# Editing a minibinder against B1L550

The target is the protein with UniProt accession B1L550. The site of interest spans helices bearing both charged and hydrophobic side chains, a strand, and several nearby loops.

Target sequence: MRLPEELLERARDIHSEAPSHRIKLDRVGSFGLKVPVEFKGFLLLAEADVWVSLPEGRRGVDLSRQVEAIYELSNPPKDPFSLCREAAISLLEKLNYADSSGVSIRFDAPLQDGESLKYYGVEISSIASDEIINKIRVEILGMTACPCTAELIRAYKSSEIAATHTQRSLGILEVSTKAEHPDPDKLASIIERAMSSPLRTYTKRPDEGGLVIRSLSNARLAEDVVREMIHLFLEEFGHLPEDTHILAAVRSMESVHMHDIYAERSFSLDEIRKEISSH

Starting minibinder, 94 residues: GTIIVTVEIEKDGKRIRFLYRFTSPEELEKALKEIERIIRMKGADRVRITVEASSEEEAERLADELRELAERLGYDEIEVTREGNRFTVEAERE

A model of the two together, with the target as the first chain:
């Protein structure tokens, strides 16, 4: 049932009124939208949030225009990074009373793993005002092996036992920059290479043995995983603007404990370069 | 080398600025396509694109490409300024 459009002449435009309390809002939006994206040849279902700022003199946001902004750009499905940035710009065009807009898009990215696929988490965002700030967060699981226990066991039975505990560890890289979003596959690769070994979708016994041996040969503290992530990040993305901000972190689900271990470092490119060059 | 592209779009007195910073030709091609889509979507009155290329030869080639892009987008006042490996394309329409 469609109501007569003539009613628009008789009804108040609630959104364009001034509010009783003239307070600006930083984020007013539509969250949890389902959007299709095309990522490296895959059609994926992503979840998106869209928002705008709201000035103190405007009572409400035209929420249907927010949803329209991203859905118009998502048909046909396209690259999620282009969608994210273009939608943020479209929001400012469609909602001209806003000083800023934002879009975030979340999806699980496929990664080739031998004959099969594995997946890692990606969340991207773009915030548009008189400039665009782009953020990406990548999360991927890897395997870590404890070097402290390995050394203790070696000292106990130096020629008879090579052992330590291994566990899944979640690696995190988050990048906020004025340049375009870094490639998430490169961020995921940095995280995996910093771990003792990558995780596999499945293994057969000879491959599983090799994975364990690799982990033992590359045992690392959570702290050193983070340091290695930073080192590898600087090699790959040192060309980004100097005010680019990074968070590198690992959460290790230690197999011999009831709790997790966490290590984190946040920095700008300018900051970390000064720190490294002072040594 | 590193290639830096700064884009400034203006419509109805409102301005938005964004940049691309990369090291490969594939990234540049994707950036140019995105820039074209954004300009078509906004319908901008003025566009200013500044490129710092990795060489003078690359700058000359890219300046020609961006002039052609501005022409395809329907701009009728296009000015290209070049100094060494850096150039600016300014395009206007009324």

Every structure and outcome here is a computed view of the interface, not a lab measurement. Each round edits the current lead, meaning the best design so far.

Round 1. Arg15Lys + Ile16Lys + Phe18Ala + Glu27Lys alters the second strand and first helix of the starting binder, which has no reliable pose to read contacts from. Predicted binding strength for this variant seems lower than for the start, which remains the current lead. The variant cannot be placed confidently either, so contacts offer no explanation, though removing two hydrophobic side chains from a strand may be costly.

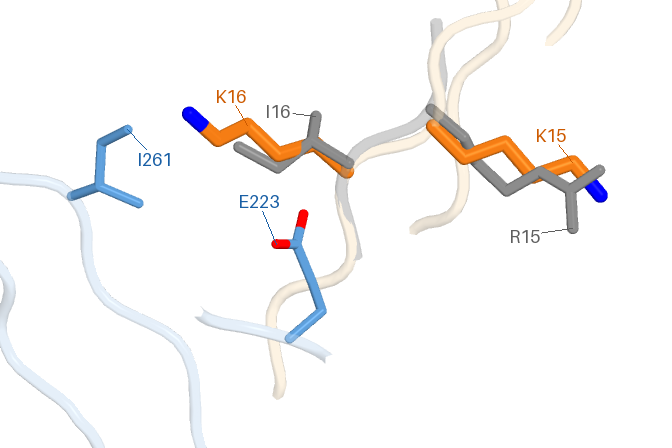
Ile16Lys and Arg15Lys near target Glu223 and Ile261, with the old binder laid onto the new pose, old side chains in gray, new ones in orange and target residues in blue. Throughout, dashed lines are the polar contacts of just the one model drawn; the discussion ignores those that don't recur across predictions.

Round 2. Thr2Glu + Ile4Arg + Met41Arg + Lys42Thr changes two residues near the binder's N-terminus and two in its first helix, none with dependable contacts. The edits yield a binder predicted to grip the target far more firmly, and it becomes the current lead. A definite pose emerges: binder Arg41 forms a salt bridge with target Glu72 and rests against Leu73, binder Thr42 meets target Glu93, and binder Glu2 touches target His239. Binder Arg4 finds no consistent partner. Arginine plausibly suits this acidic helical surface, but no single edit can take the credit.

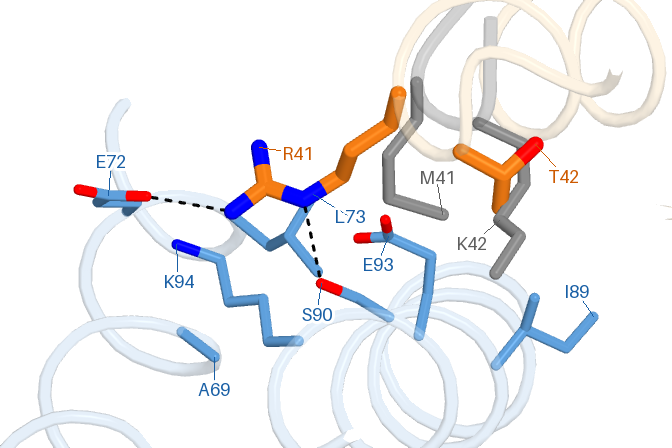
Met41Arg and Lys42Thr among target residues including Glu72, Leu73, Ile89 and Glu93.

Round 3. Ile38Trp enlarges a binder helix residue that nestles against target Glu86 and Ile89. The variant's modelled engagement with the target likely fades sharply, and the edit is dropped. The binder no longer settles into a clear pose, suggesting that the bulky indole ring cannot fit where isoleucine does.

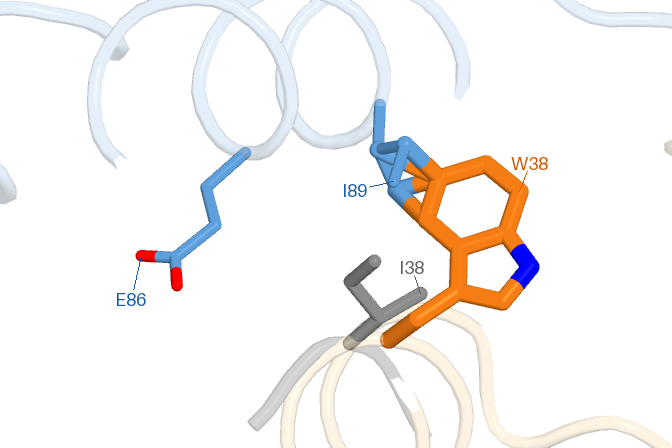
Ile38Trp beside target Glu86 and Ile89.

Round 4. Ile38Val + Arg41Met + Thr42Leu edits three helix positions that face, respectively, target Glu86 and Ile89, Glu72 and Leu73, and Glu93. With these edits, the complex is predicted to form far less readily, so the current lead stays. No trustworthy pose remains. Valine may underfill the space at 38, and methionine cannot make a salt bridge, but the three effects cannot be separated.

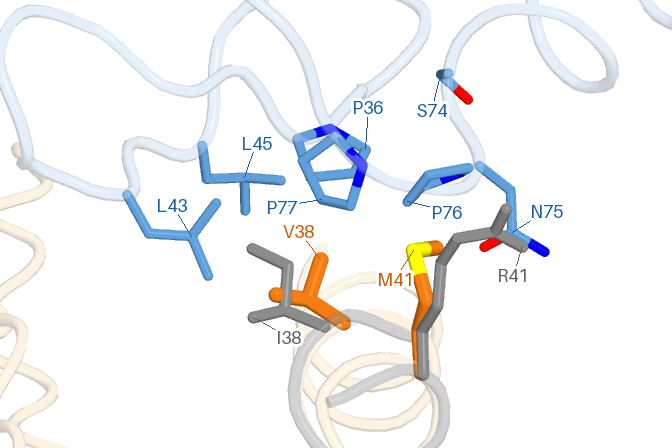
Arg41Met and Ile38Val, with the old binder laid onto the new pose, near target Leu43, Leu45 and Ser74 to Pro77.

Round 5. Thr42Phe puts an aromatic ring in place of a small helix residue touching target Glu93. With this edit, the binder is expected to bind more tightly, and it becomes the current lead. Binder Phe42 keeps that contact and also reaches target Ile89, while binder Lys11 gains a salt bridge to target Glu93. The ring probably covers hydrophobic surface that threonine is too short to reach.

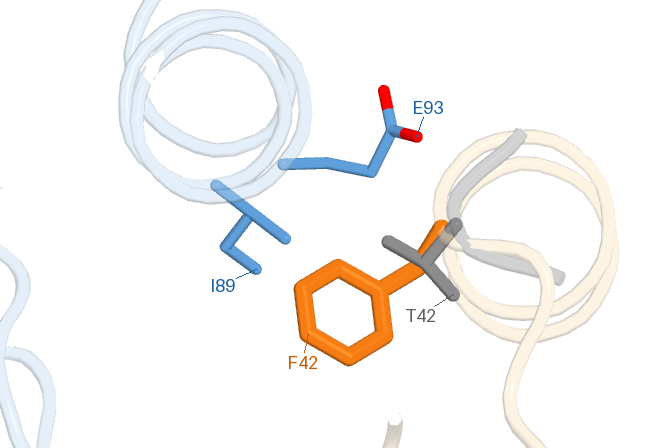
Thr42Phe beside target Ile89 and Glu93.

Round 6. Arg21Val + Arg41Leu replaces two binder arginines. Arg21, on the second strand, makes backbone-mediated hydrogen bonds with target Glu180 and His239 and leans on Pro241; binder Arg41 engages target Glu72 and Leu73. The predicted effect on binding is essentially nothing, and neither edit is kept. Binder Val21 retains the bond to target Glu180, while binder Leu41 gives up the salt bridge and lies against target Leu73 and Glu86. That packing, plus a new salt bridge from binder Lys30 to target Asp79, may offset the losses.

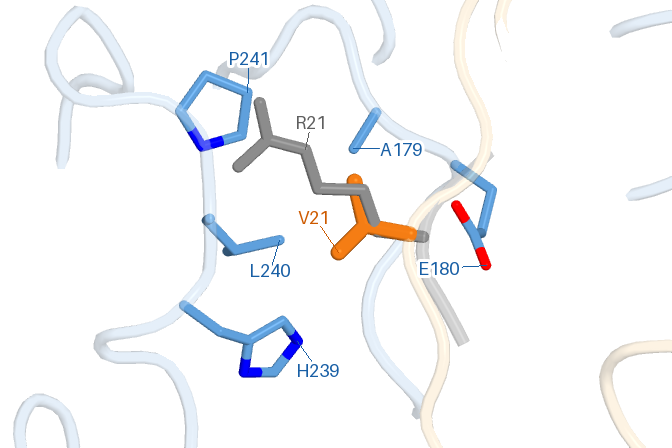
Arg21Val with target Ala179, Glu180, His239, Leu240 and Pro241.

Round 7. Arg21Val alone edits the same strand position, next to target Glu180, His239 and Pro241. Computed binding strength seems level with the current lead, which stays. Valine keeps the backbone bond and touches target Ala179 and His239, while binder Arg4 picks up a hydrogen bond to the His239 backbone. The long side chain at 21 appears dispensable and, by comparison with round 6, so does the salt bridge at 41.

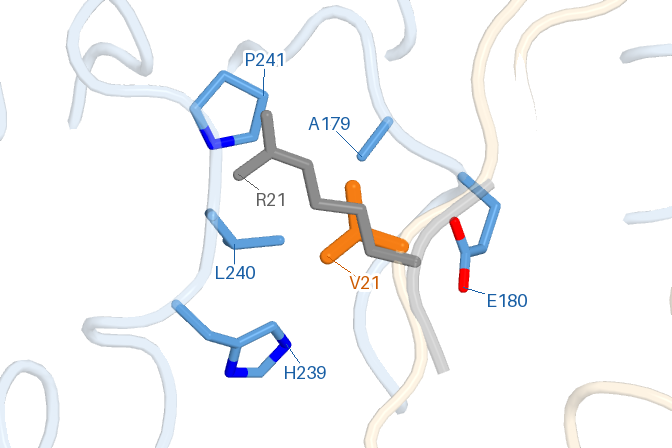
Arg21Val near the target loops carrying Glu180 and His239.

Round 8. Arg17Asp reverses the charge of a binder strand residue that pairs backbone to backbone with target Asp130 and Ile132 and forms a salt bridge with Glu131. It yields a binder predicted to grip less firmly and is discarded. Binder Asp17 keeps only the bond to target Asp130, and binder Arg41 loses its salt bridge too. A carboxylate beside two acidic target residues is probably repelled, loosening the strand pairing.

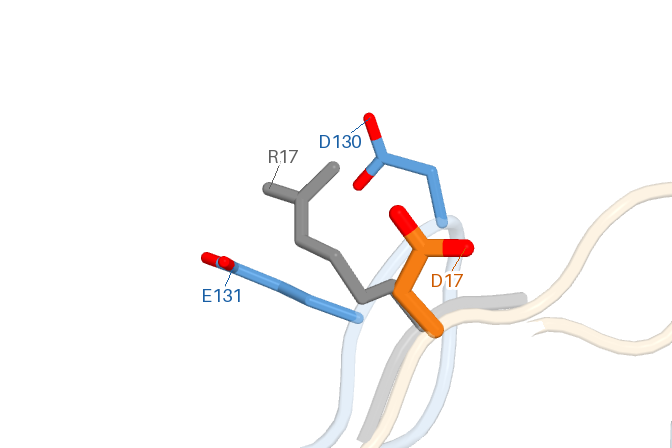
Arg17Asp beside target Asp130 and Glu131.

Round 9. Leu19Phe + Arg41Met + Phe42Lys changes a strand residue lying against target Lys178 and Ala179, along with the helix pair covering target Glu72, Leu73, Ile89 and Glu93. Predicted engagement falls steeply, and the current lead stands. The pose becomes uncertain. Losing the helpful ring at 42 is a plausible cause, although either other edit could contribute.

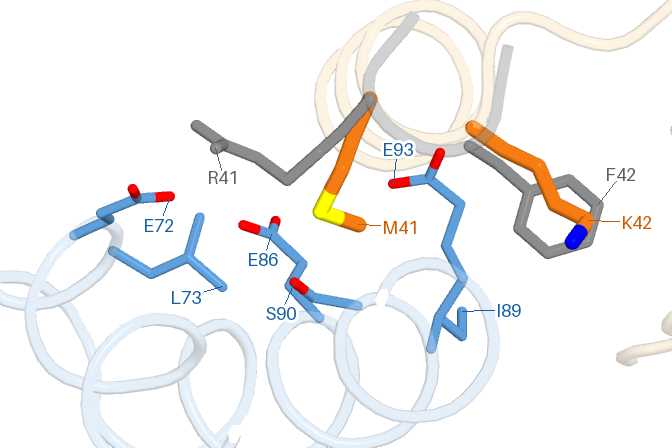
Arg41Met and Phe42Lys among target residues including Glu72, Leu73, Ile89 and Glu93.

Round 10. Lys14Arg + Glu27Lys edits a strand lysine that hydrogen-bonds to the backbone of target Leu92, Asn96 and Ala98, and a helix glutamate with no lasting target contact. The complex is predicted to form more readily, making this the current lead. Binder Arg14 keeps the bonds to target Asn96 and Ala98 and now lies against Leu92. Binder Lys27 sits near target Lys186, a like-charge pairing with no obvious benefit. Arginine's broad guanidinium group may suit those backbone carbonyls, but neither edit is tested alone.

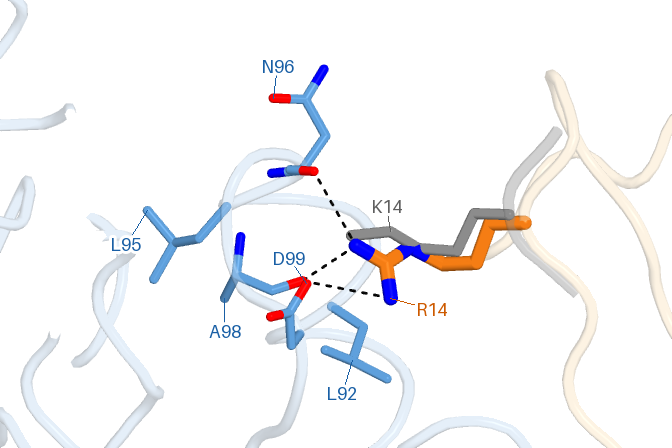
Lys14Arg with target Leu92, Leu95, Asn96, Ala98 and Asp99.

Round 11. Arg21Val + Arg40Lys edits the strand residue contacting target Glu180 and Pro241, plus a helix residue without a regular partner. The binder is expected to bind about as tightly, and the edits are not carried forward. Binder Val21 again preserves the backbone bond and touches target Ala179 and His239, while binder Lys40 stays unengaged, which probably explains the lack of change.

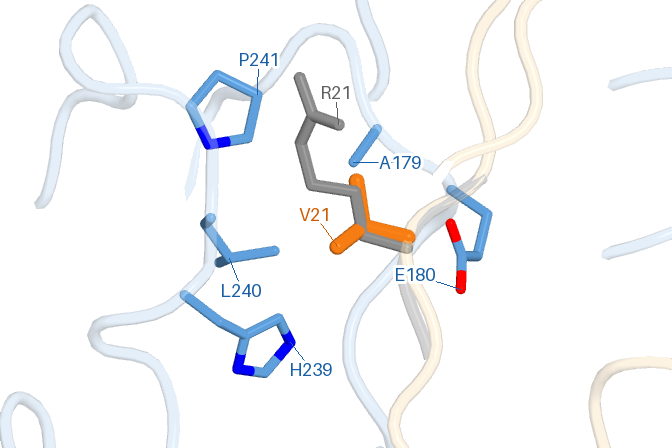
Arg21Val alongside target Ala179, Glu180 and His239 to Pro241.

Round 12. Arg15Trp + Arg21Asn + Lys27Pro replaces binder residues that, respectively, graze target Ser129 and Asp130, contact Glu180 and Pro241, and sit near Lys186. The predicted effect is to reduce binding greatly, so the current lead is unchanged. There is no reliable pose to inspect. Proline lacks a backbone NH and might disturb the helix, but the strand edits could equally be responsible.

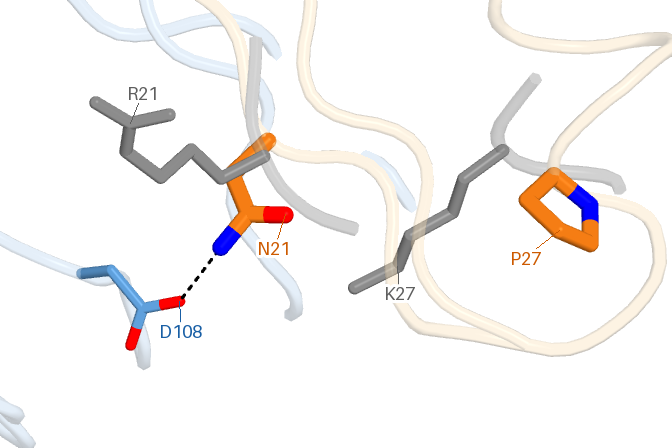
Arg21Asn and Lys27Pro, with the old binder laid onto the new pose, shown with target Asp108.

Round 13. Leu19Met changes a binder strand residue that touches target Lys178 and pairs with the backbone of Glu180. Modelled binding strength seems on a par with the current lead, so leucine stays. Methionine keeps both contacts and adds target Ala179. A flexible hydrophobic side chain of similar size apparently does the same job.

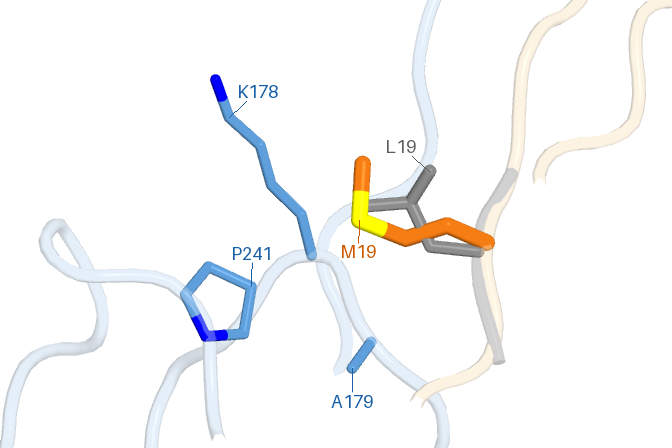
Leu19Met with target Lys178, Ala179 and Pro241.

Round 14. Arg21Val + Arg41Leu returns on the newer lead, where the first arginine contacts target Glu180 and Pro241, and the second Glu72 and Leu73. The pair yields a binder predicted to grip about as firmly, and is not kept. Binder Val21 holds its backbone bond, and binder Leu41 meets target Leu73 and Glu86. Among other shifts, target Ile89 trades binder Phe18 for Ile16, suggesting that packing rearranges with little net effect.

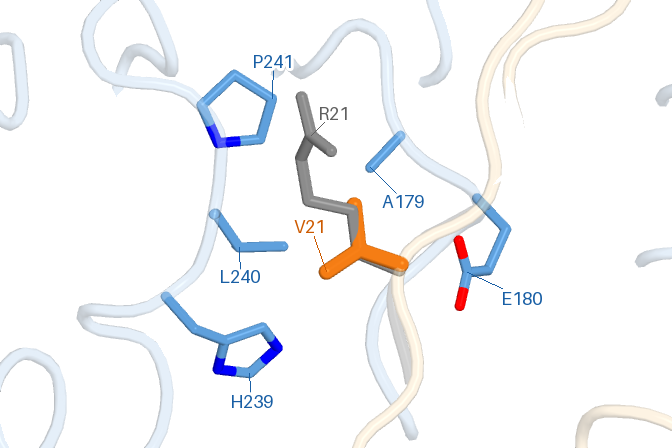
Arg21Val next to target Ala179, Glu180, His239 and Pro241.

The best design overall comes from round 10 and is predicted to bind far better than the start. It carries Thr2Glu + Ile4Arg + Lys14Arg + Glu27Lys + Met41Arg + Lys42Phe.

Final sequence: GEIRVTVEIEKDGRRIRFLYRFTSPEKLEKALKEIERIIRRFGADRVRITVEASSEEEAERLADELRELAERLGYDEIEVTREGNRFTVEAERE

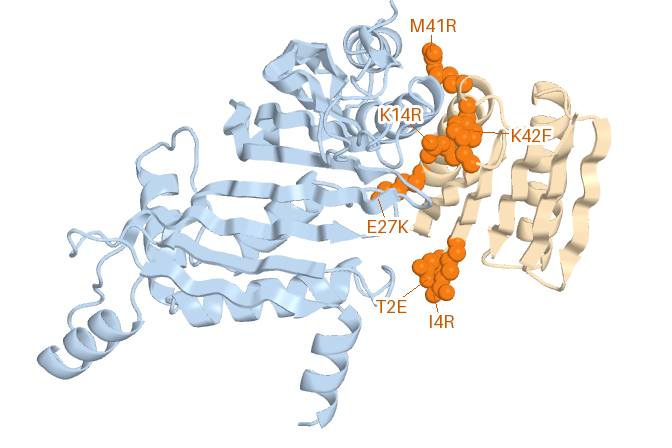
The whole final complex, with the target in pale blue, the binder in pale orange and side chains that differ from the start as orange spheres.

The predictions favor a binder that meets this target with both a helix and a strand. On the binder's helix, they favor isoleucine at 38 and phenylalanine at 42, both against target Ile89. Nearby, binder Glu34 and Arg37 form salt bridges with target Arg85 and Glu86, though no round tests them. Binder position 41 accepts either arginine, pairing with target Glu72, or leucine, against target Leu73 and Glu86.

Along the binder's strand, the favored design has Arg14 reaching the target backbone and hydrophobic Ile16 and Phe18 covering target Ile89, Leu92 and Ile132. Binder positions 17, 19 and 21 supply backbone hydrogen bonds, with arginine preferred to aspartate at 17, leucine or methionine at 19, and arginine or valine at 21.

The clearest things to avoid, going by the predictions, are tryptophan's bulk at 38 and negative charge at 17. Methionine at 41, lysine or leucine at 42, valine at 38 and proline at 27 appear only in poorly faring designs, but none is tested alone, so they remain suspects.